# A two-helix minibinder against a Haloferula rhodanese-like protein

A phenylalanine on a helix near the target's N-terminus offers its aromatic ring to the binder. It belongs to a rhodanese-like domain-containing protein from Haloferula, and the site also takes in neighboring helices and the C-terminal tail. The sequence shown may be just one domain of the protein.

Target: MNSLARLVCFGILPMAISACTQSPAPEVIQTTPPAEAPAASPPTEKPDRPEAEIETAPIKEIDITQLFTLKTDGKTLIYDVRLPLYYQLGHIDGAILFYPKPFDEAFDKEEAQMKNALSEGKEIVLYCGGADCHDSHIVAKMIAERGIPVSVYSGGWAEWKTVGIE

Starting 79-residue binder: PKRIRRKLMKLIRRLGEAQQVLRELQAMNAAGGSDAIRAAIRFVQRVIRILHNLIPAARVIYARKVREAEAVGNLDSDD

All structures here are computed, so every effect on binding is a prediction and not a measurement. Each variant is built from the running best and compared with it.

## The helices facing target F68

Binder K7 lies near the like-charged target K71, and binder Q20 rests against target R6. With K to L at position 7 and Q to E at position 20, is binding tightened or loosened?

Loosened, by the look of the prediction, so the starting design stays. L7 reaches target F68, and E20 forms a salt bridge with target R6. Both contacts look favorable and leave the loss unexplained.

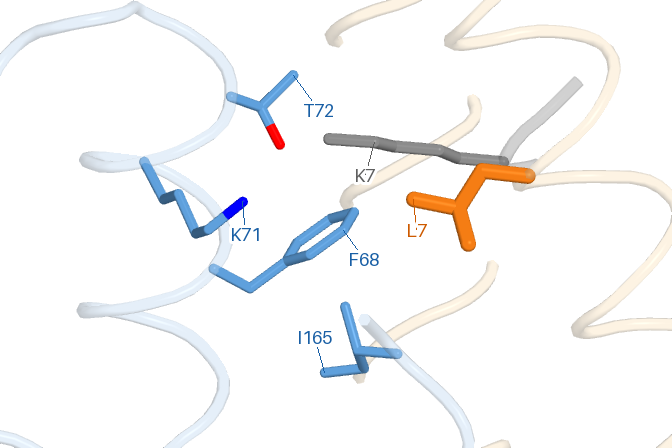
K to L at binder position 7 near target F68, K71, T72 and I165, with the old side chain gray, the new one orange and the target's residues blue. In every panel, a dashed line is a polar contact in that particular model; the text counts only contacts that most of the models share.

Binder L54, in the second helix, nestles against target T65, F68 and I165. Relative to the running best, is the variant with L to D at position 54 a tighter or a looser binder?

Far looser in the prediction, and it is dropped. The model cannot place this binder reliably. A carboxylate probably pays heavily for giving up water in such a nonpolar spot.

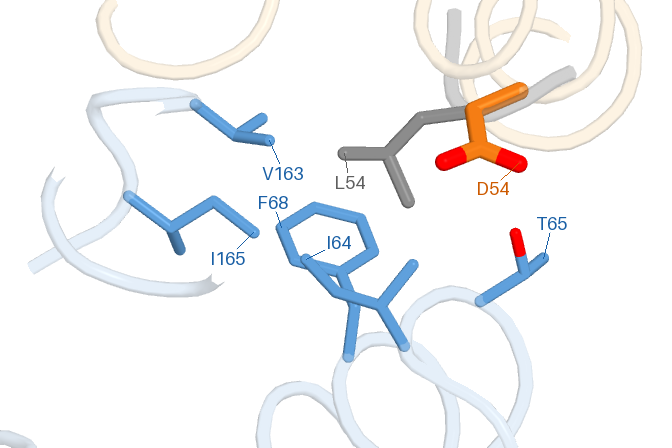
L to D at binder position 54, superposed on the earlier pose beside target T65, F68, V163 and I165.

Binder L11 touches target F68, and binder K65 forms a salt bridge with target D73. Would you expect L to F at position 11, with K to R at position 65, to improve, impair or maintain binding?

It likely improves predicted binding, and this variant becomes the running best. F11 spans target F68 and I165, while R65 keeps the bridge and hydrogen-bonds to the backbone of target T72. Binder K7 and K10 also gain hydrogen bonds to the backbone of the target's tail, and K7 no longer sits close to target K71. The ring may fill the nonpolar patch more fully, but either edit could be responsible.

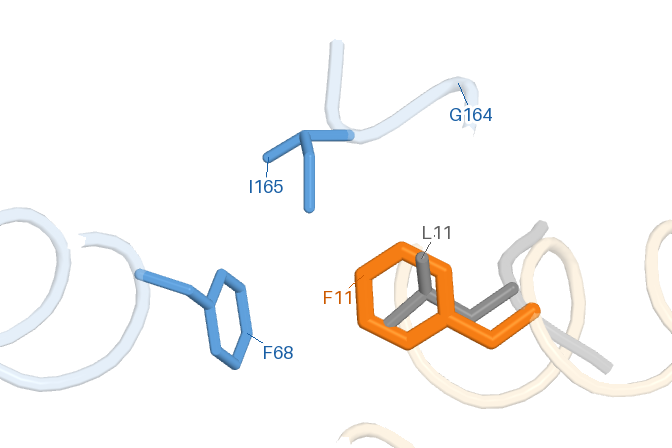
L to F at binder position 11 beside target F68, G164 and I165, with the old binder laid onto the new pose.

## The binder's loop and first helix

Neither binder G32, in a loop, nor R59, in the second helix, keeps a steady contact with the target. Do G to H at position 32 and R to K at position 59 disrupt association?

No, predicted association is essentially unaffected, and the running best stays. The new side chains make no lasting contact either, which probably explains the indifference.

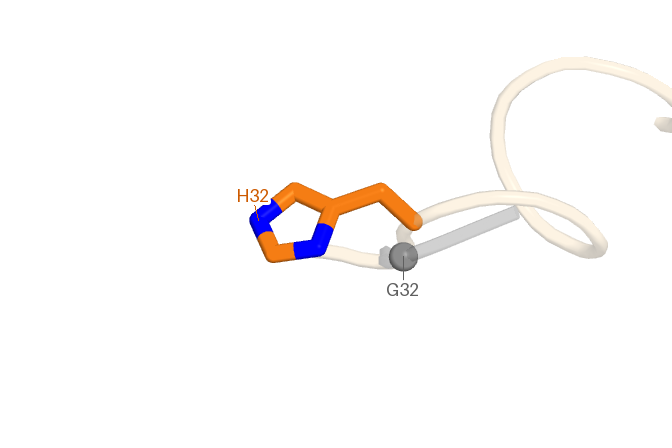
G to H at binder position 32, with no target residue near enough to draw.

Binder A18 sits against the ring of target F10. With A to L at position 18, is binding tightened or loosened?

Loosened, the model suggests, so alanine stays. L18 finds no steady partner. Although binder E24 gains a hydrogen bond to target S3, binder Q20 loses target R6 and binder V21 loses target F10. Leucine may be too bulky to let the helix lie close to the ring.

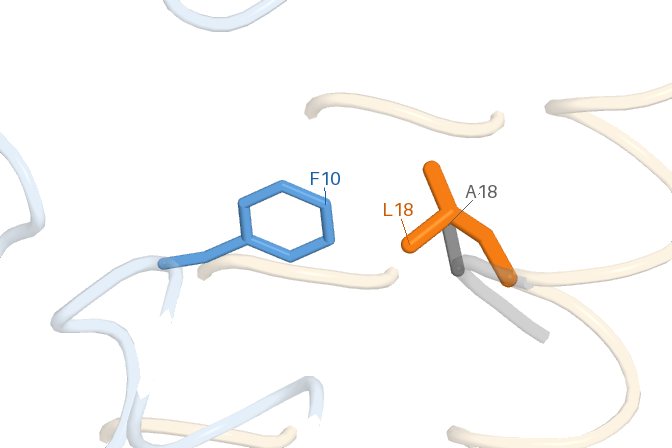
A to L at binder position 18 beside target F10.

Binder K7 now touches target F68 and hydrogen-bonds to the backbone of target I165, while binder K10 bonds to the backbone of target G164 and E166. Is the variant with K to Q at position 7 and K to R at position 10 a tighter or a looser binder?

Tighter, as modeled, and both edits enter the running best. Q7 lies against target F68 and I165 and hydrogen-bonds to the backbone of G164 and E166. R10 keeps the bond to G164 and leans on G164 and E166. Glutamine's amide can both donate and accept hydrogen bonds, which may suit an exposed backbone, though this pair alone cannot assign the credit.

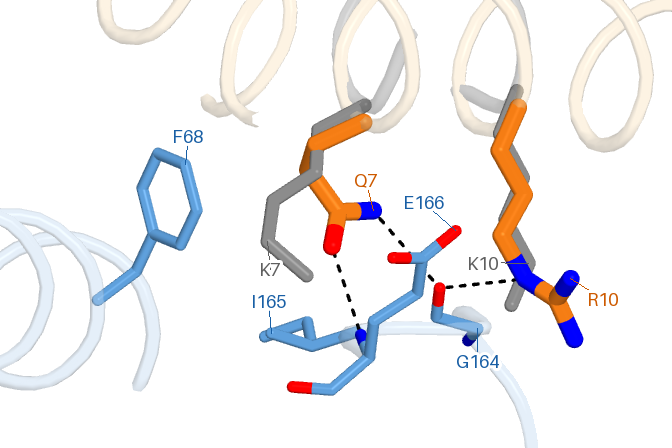
K to Q at binder position 7 and K to R at position 10, near target F68, G164, I165 and E166.

Binder F11 covers target F68 and I165, and binder R14 touches target V163 while hydrogen-bonding to the backbone of T162. Estimate whether F to M at position 11, with R to F at position 14, improves, impairs or maintains binding.

It likely impairs binding in the model, and neither edit is kept. M11 reaches only target F68. F14 meets target F10 but cannot make arginine's hydrogen bond, and binder Q7 loses its bonds to the tail. A weaker hold on the tail is a plausible cause, and either edit might produce it.

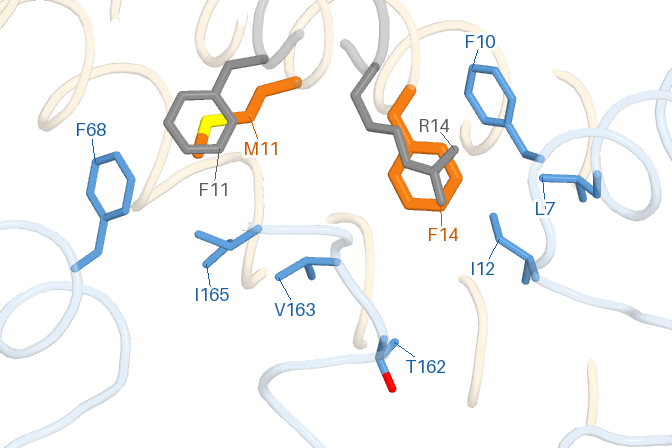
R to F at binder position 14 and F to M at position 11, among target F10, F68, T162, V163 and I165.

## Around target F68 and the C-terminal tail

Binder E17 lies against target F10, and binder L54 now contacts target T65, F68 and V163. Do E to D at position 17 and L to N at position 54 disrupt association?

Yes, predicted association is severely disrupted, and the pair is discarded. D17 still touches target F10. N54 hydrogen-bonds to target T65 but lets go of F68 and V163. Given the earlier aspartate result, position 54 is the likelier cause: a polar bond seems a poor trade for nonpolar contact.

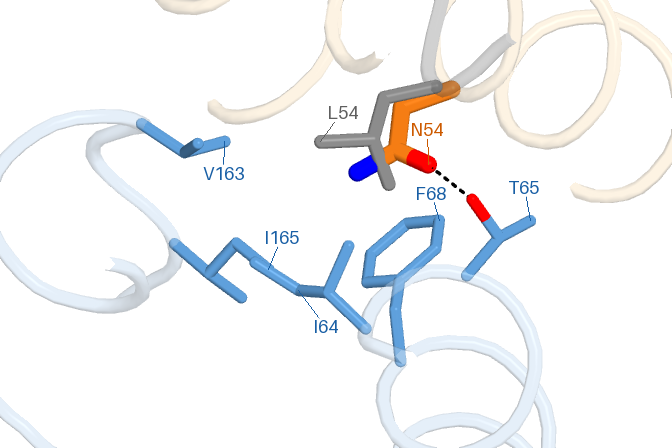
L to N at binder position 54 among target T65, F68, V163 and I165.

Binder F11 rests on target F68 and I165, whereas binder N53 only grazes target T65. With F to S at position 11 and N to K at position 53, is binding tightened or loosened?

Loosened, going by the prediction, so the running best stands. S11 has no steady contact, K53 merely brushes target D63 and T65, and binder L54 trades target T65 and V163 for I165. Serine probably leaves the ring's space unfilled, although its effect is not isolated.

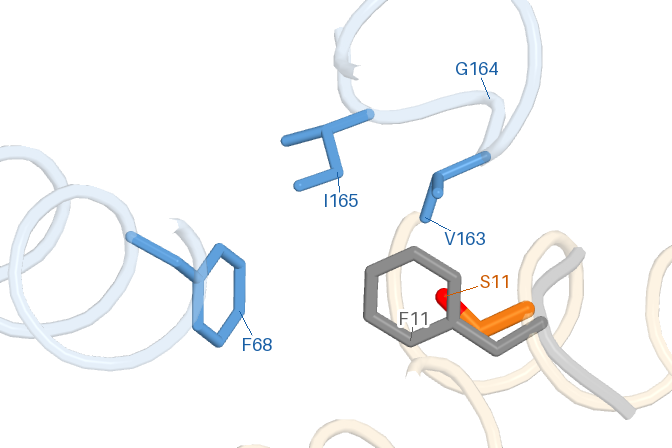
F to S at binder position 11 near target F68, V163 and I165.

Binder R10 leans on target G164 and E166 and hydrogen-bonds to the G164 backbone. Relative to the running best, is the variant with R to K at position 10 tighter or looser?

Neither; computed affinity roughly matches, and R10 stays. Lysine makes the same contacts, along with a salt bridge to target E166. Because undoing this edit costs nothing evident, Q7 probably supplied the earlier gain.

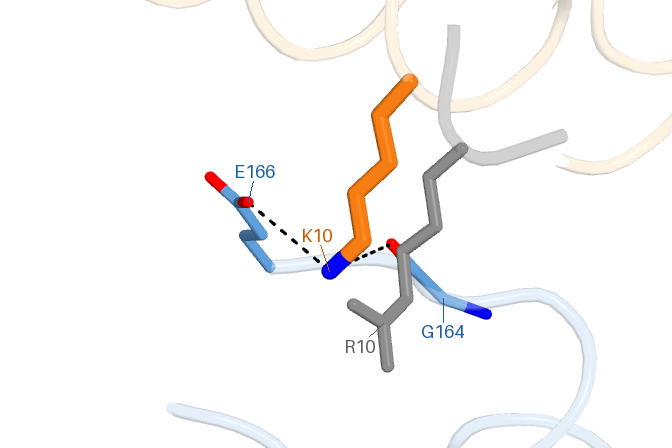
R to K at binder position 10 beside target G164 and E166.

Binder F11 and A58 both touch target F68, from different helices, and F11 also reaches target I165. Would F to R at position 11, with A to F at position 58, improve, impair or maintain binding?

It likely impairs binding, by a large predicted margin, and both edits are left behind. No dependable arrangement of the complex emerges. Arginine may bring charge into a nonpolar patch, the new ring may crowd target F68, or both.

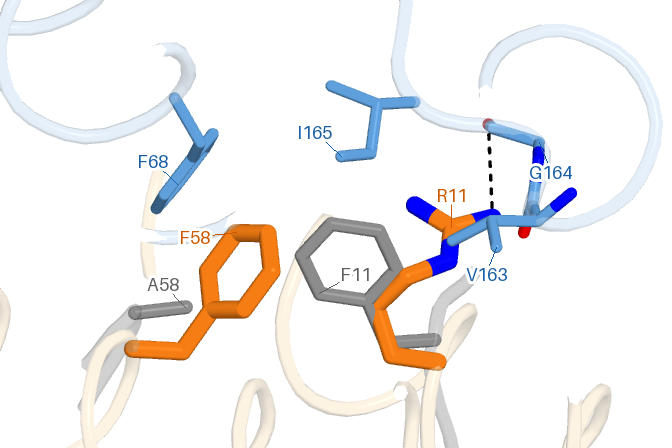
F to R at binder position 11 and A to F at position 58, near target F68, V163 and I165.

Binder R6 forms a salt bridge with target E166, as binder R46 does with target E159. Do R to H at position 6 and R to P at position 46 disrupt association?

No, association is predicted to be about the same, and the running best is unchanged. Neither new residue holds a target contact. The bridges may be worth little because water competes for their charges. Proline usually strains a helix, and the contacts do not explain its tolerance here.

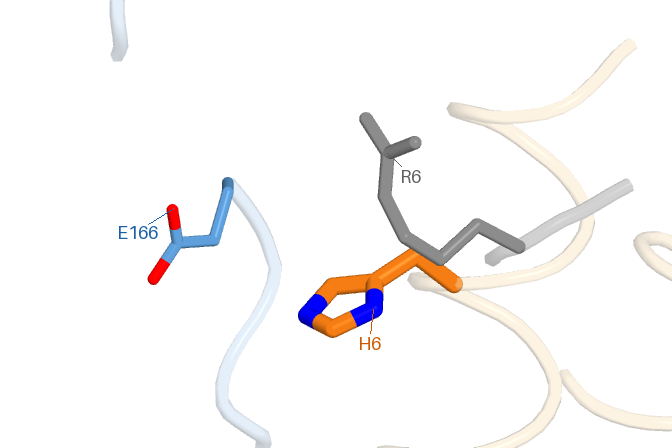
R to H at binder position 6 near target E166.

## Around target F10 and V163

Binder F43, in the second helix, rests against target T162. With F to H at position 43, is binding tightened or loosened?

Tightened, by the look of the model, making this the running best. H43 hydrogen-bonds to the backbone of target F10, and binder L51 gains contact with target V163. Histidine keeps a flat ring while adding polar nitrogens, which probably suits a spot beside available backbone.

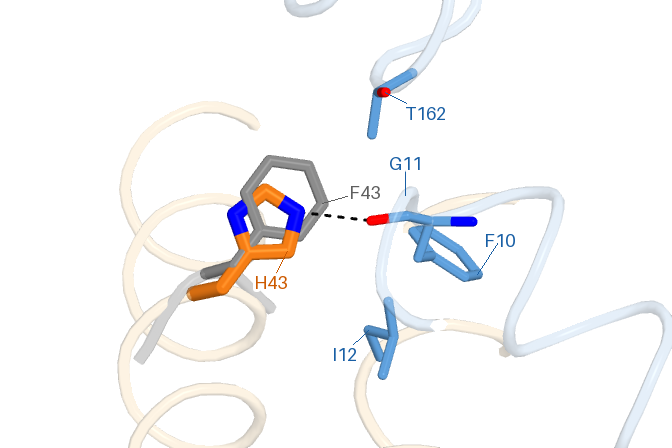
F to H at binder position 43 among target F10, G11, I12 and T162.

Binder R10 lies along target G164 and E166, with a hydrogen bond to the G164 backbone and, in this model, a salt bridge to E166. Is the variant with R to I at position 10 a tighter or a looser binder?

Neither; predicted affinity is comparable, so arginine remains. I10 touches the same residues without the polar bonds, and binder Q20 regains target R6. Since lysine also serves, this position seems to tolerate varied chemistry.

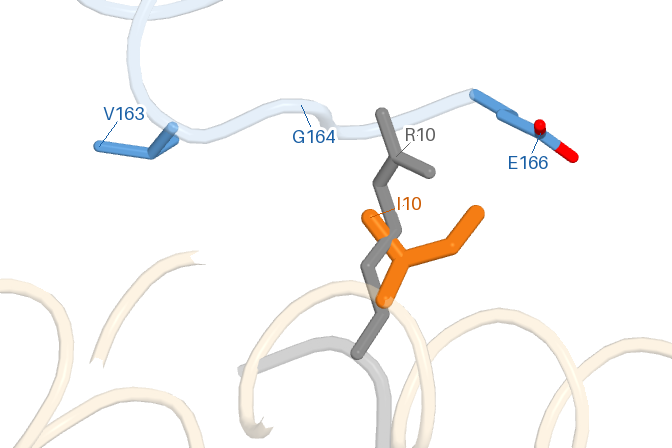
R to I at binder position 10 near target V163, G164 and E166.

Binder L51 contacts target V163. Estimate whether L to F at position 51 improves, impairs or maintains binding.

It likely maintains binding, as computed, and is not carried forward. F51 still meets target V163. Binder F11 and R14 gain interactions with that valine, while binder L54 loses it and R14 loses target F10. The gains and losses may cancel.

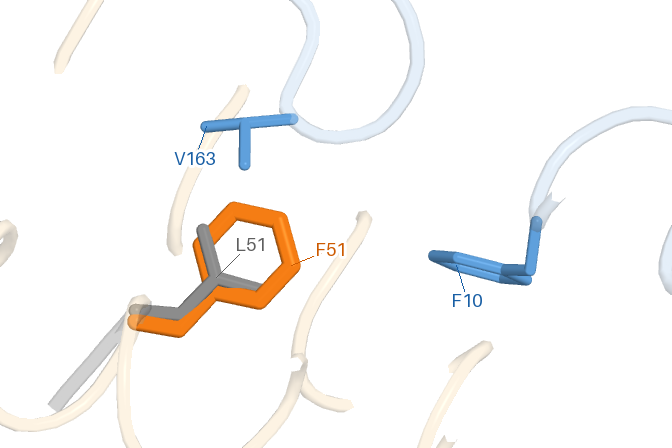
L to F at binder position 51 beside target F10 and V163.

Binder R14 touches target F10 and V163 and bonds to the backbone of T162, while binder L54 sits among target T65, F68 and V163. Do R to S at position 14 and L to Y at position 54 disrupt association?

Yes, association is predicted to suffer greatly, and the running best holds. The binder's placement becomes too uncertain to read contacts from. Tyrosine may be too large for leucine's niche and serine too short to reach the target's backbone, but their effects cannot be separated.

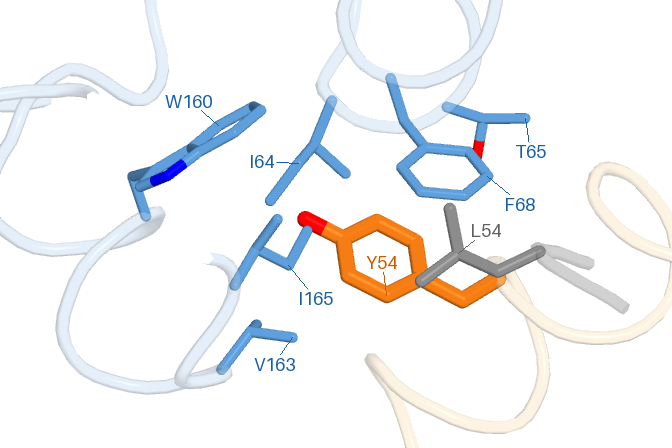
L to Y at binder position 54 among target T65, F68, W160, V163 and I165.

Binder V21 lies against target R6 and F10, and binder R46 pairs with target E159. With V to I at position 21 and R to D at position 46, is binding tightened or loosened?

Seemingly neither, according to the prediction, and the edits are not adopted. I21 keeps valine's partners, while D46 has no steady contact. Even with the charge reversed, losing the bridge to target E159 again appears to matter little.

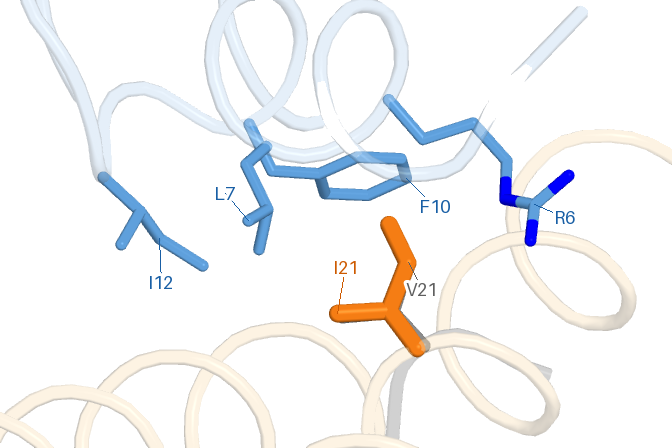
V to I at binder position 21 near target R6, L7, F10 and I12.

## The whole interface

The best design overall carries K to Q at position 7, K to R at 10, L to F at 11, F to H at 43 and K to R at 65. It is predicted to bind far better than the start, with a confidently modeled interface.

Its sequence: PKRIRRQLMRFIRRLGEAQQVLRELQAMNAAGGSDAIRAAIRHVQRVIRILHNLIPAARVIYARRVREAEAVGNLDSDD

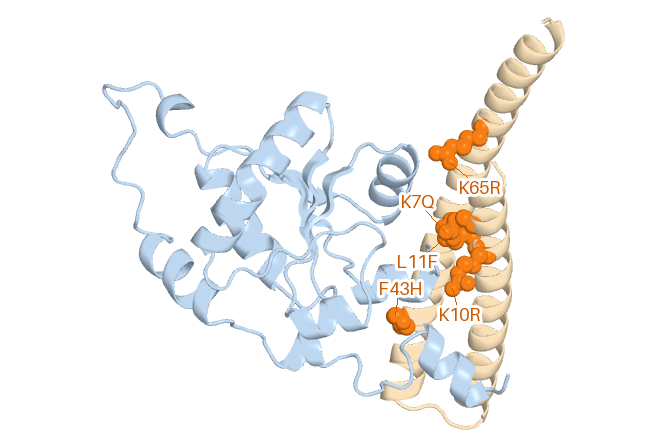
The final complex, with the target pale blue, the binder pale orange and the side chains that differ from the start as orange spheres.

The predictions favor a snug nonpolar center against target F68, V163 and I165. Leucine suits binder position 54, where every variant with a charged, polar or bulkier replacement fares far worse. Phenylalanine is favored at 11, though it is only ever changed alongside other edits. Alanine is favored over leucine at 18, against target F10, and is the safer choice at 58.

Around that center, the models favor side chains that hydrogen-bond to the target's backbone: glutamine at binder position 7 for G164 and E166, histidine at 43 for F10 and, less certainly, arginine at 14 for T162 and at 65 for T72. Binder positions 10, 21 and 51 accept the substitutions tried, and the salt bridges from 6, 10 and 46 appear dispensable. What the predictions most disfavor is bringing charge or polarity into the nonpolar center, or adding bulk where the helices already lie close to the target.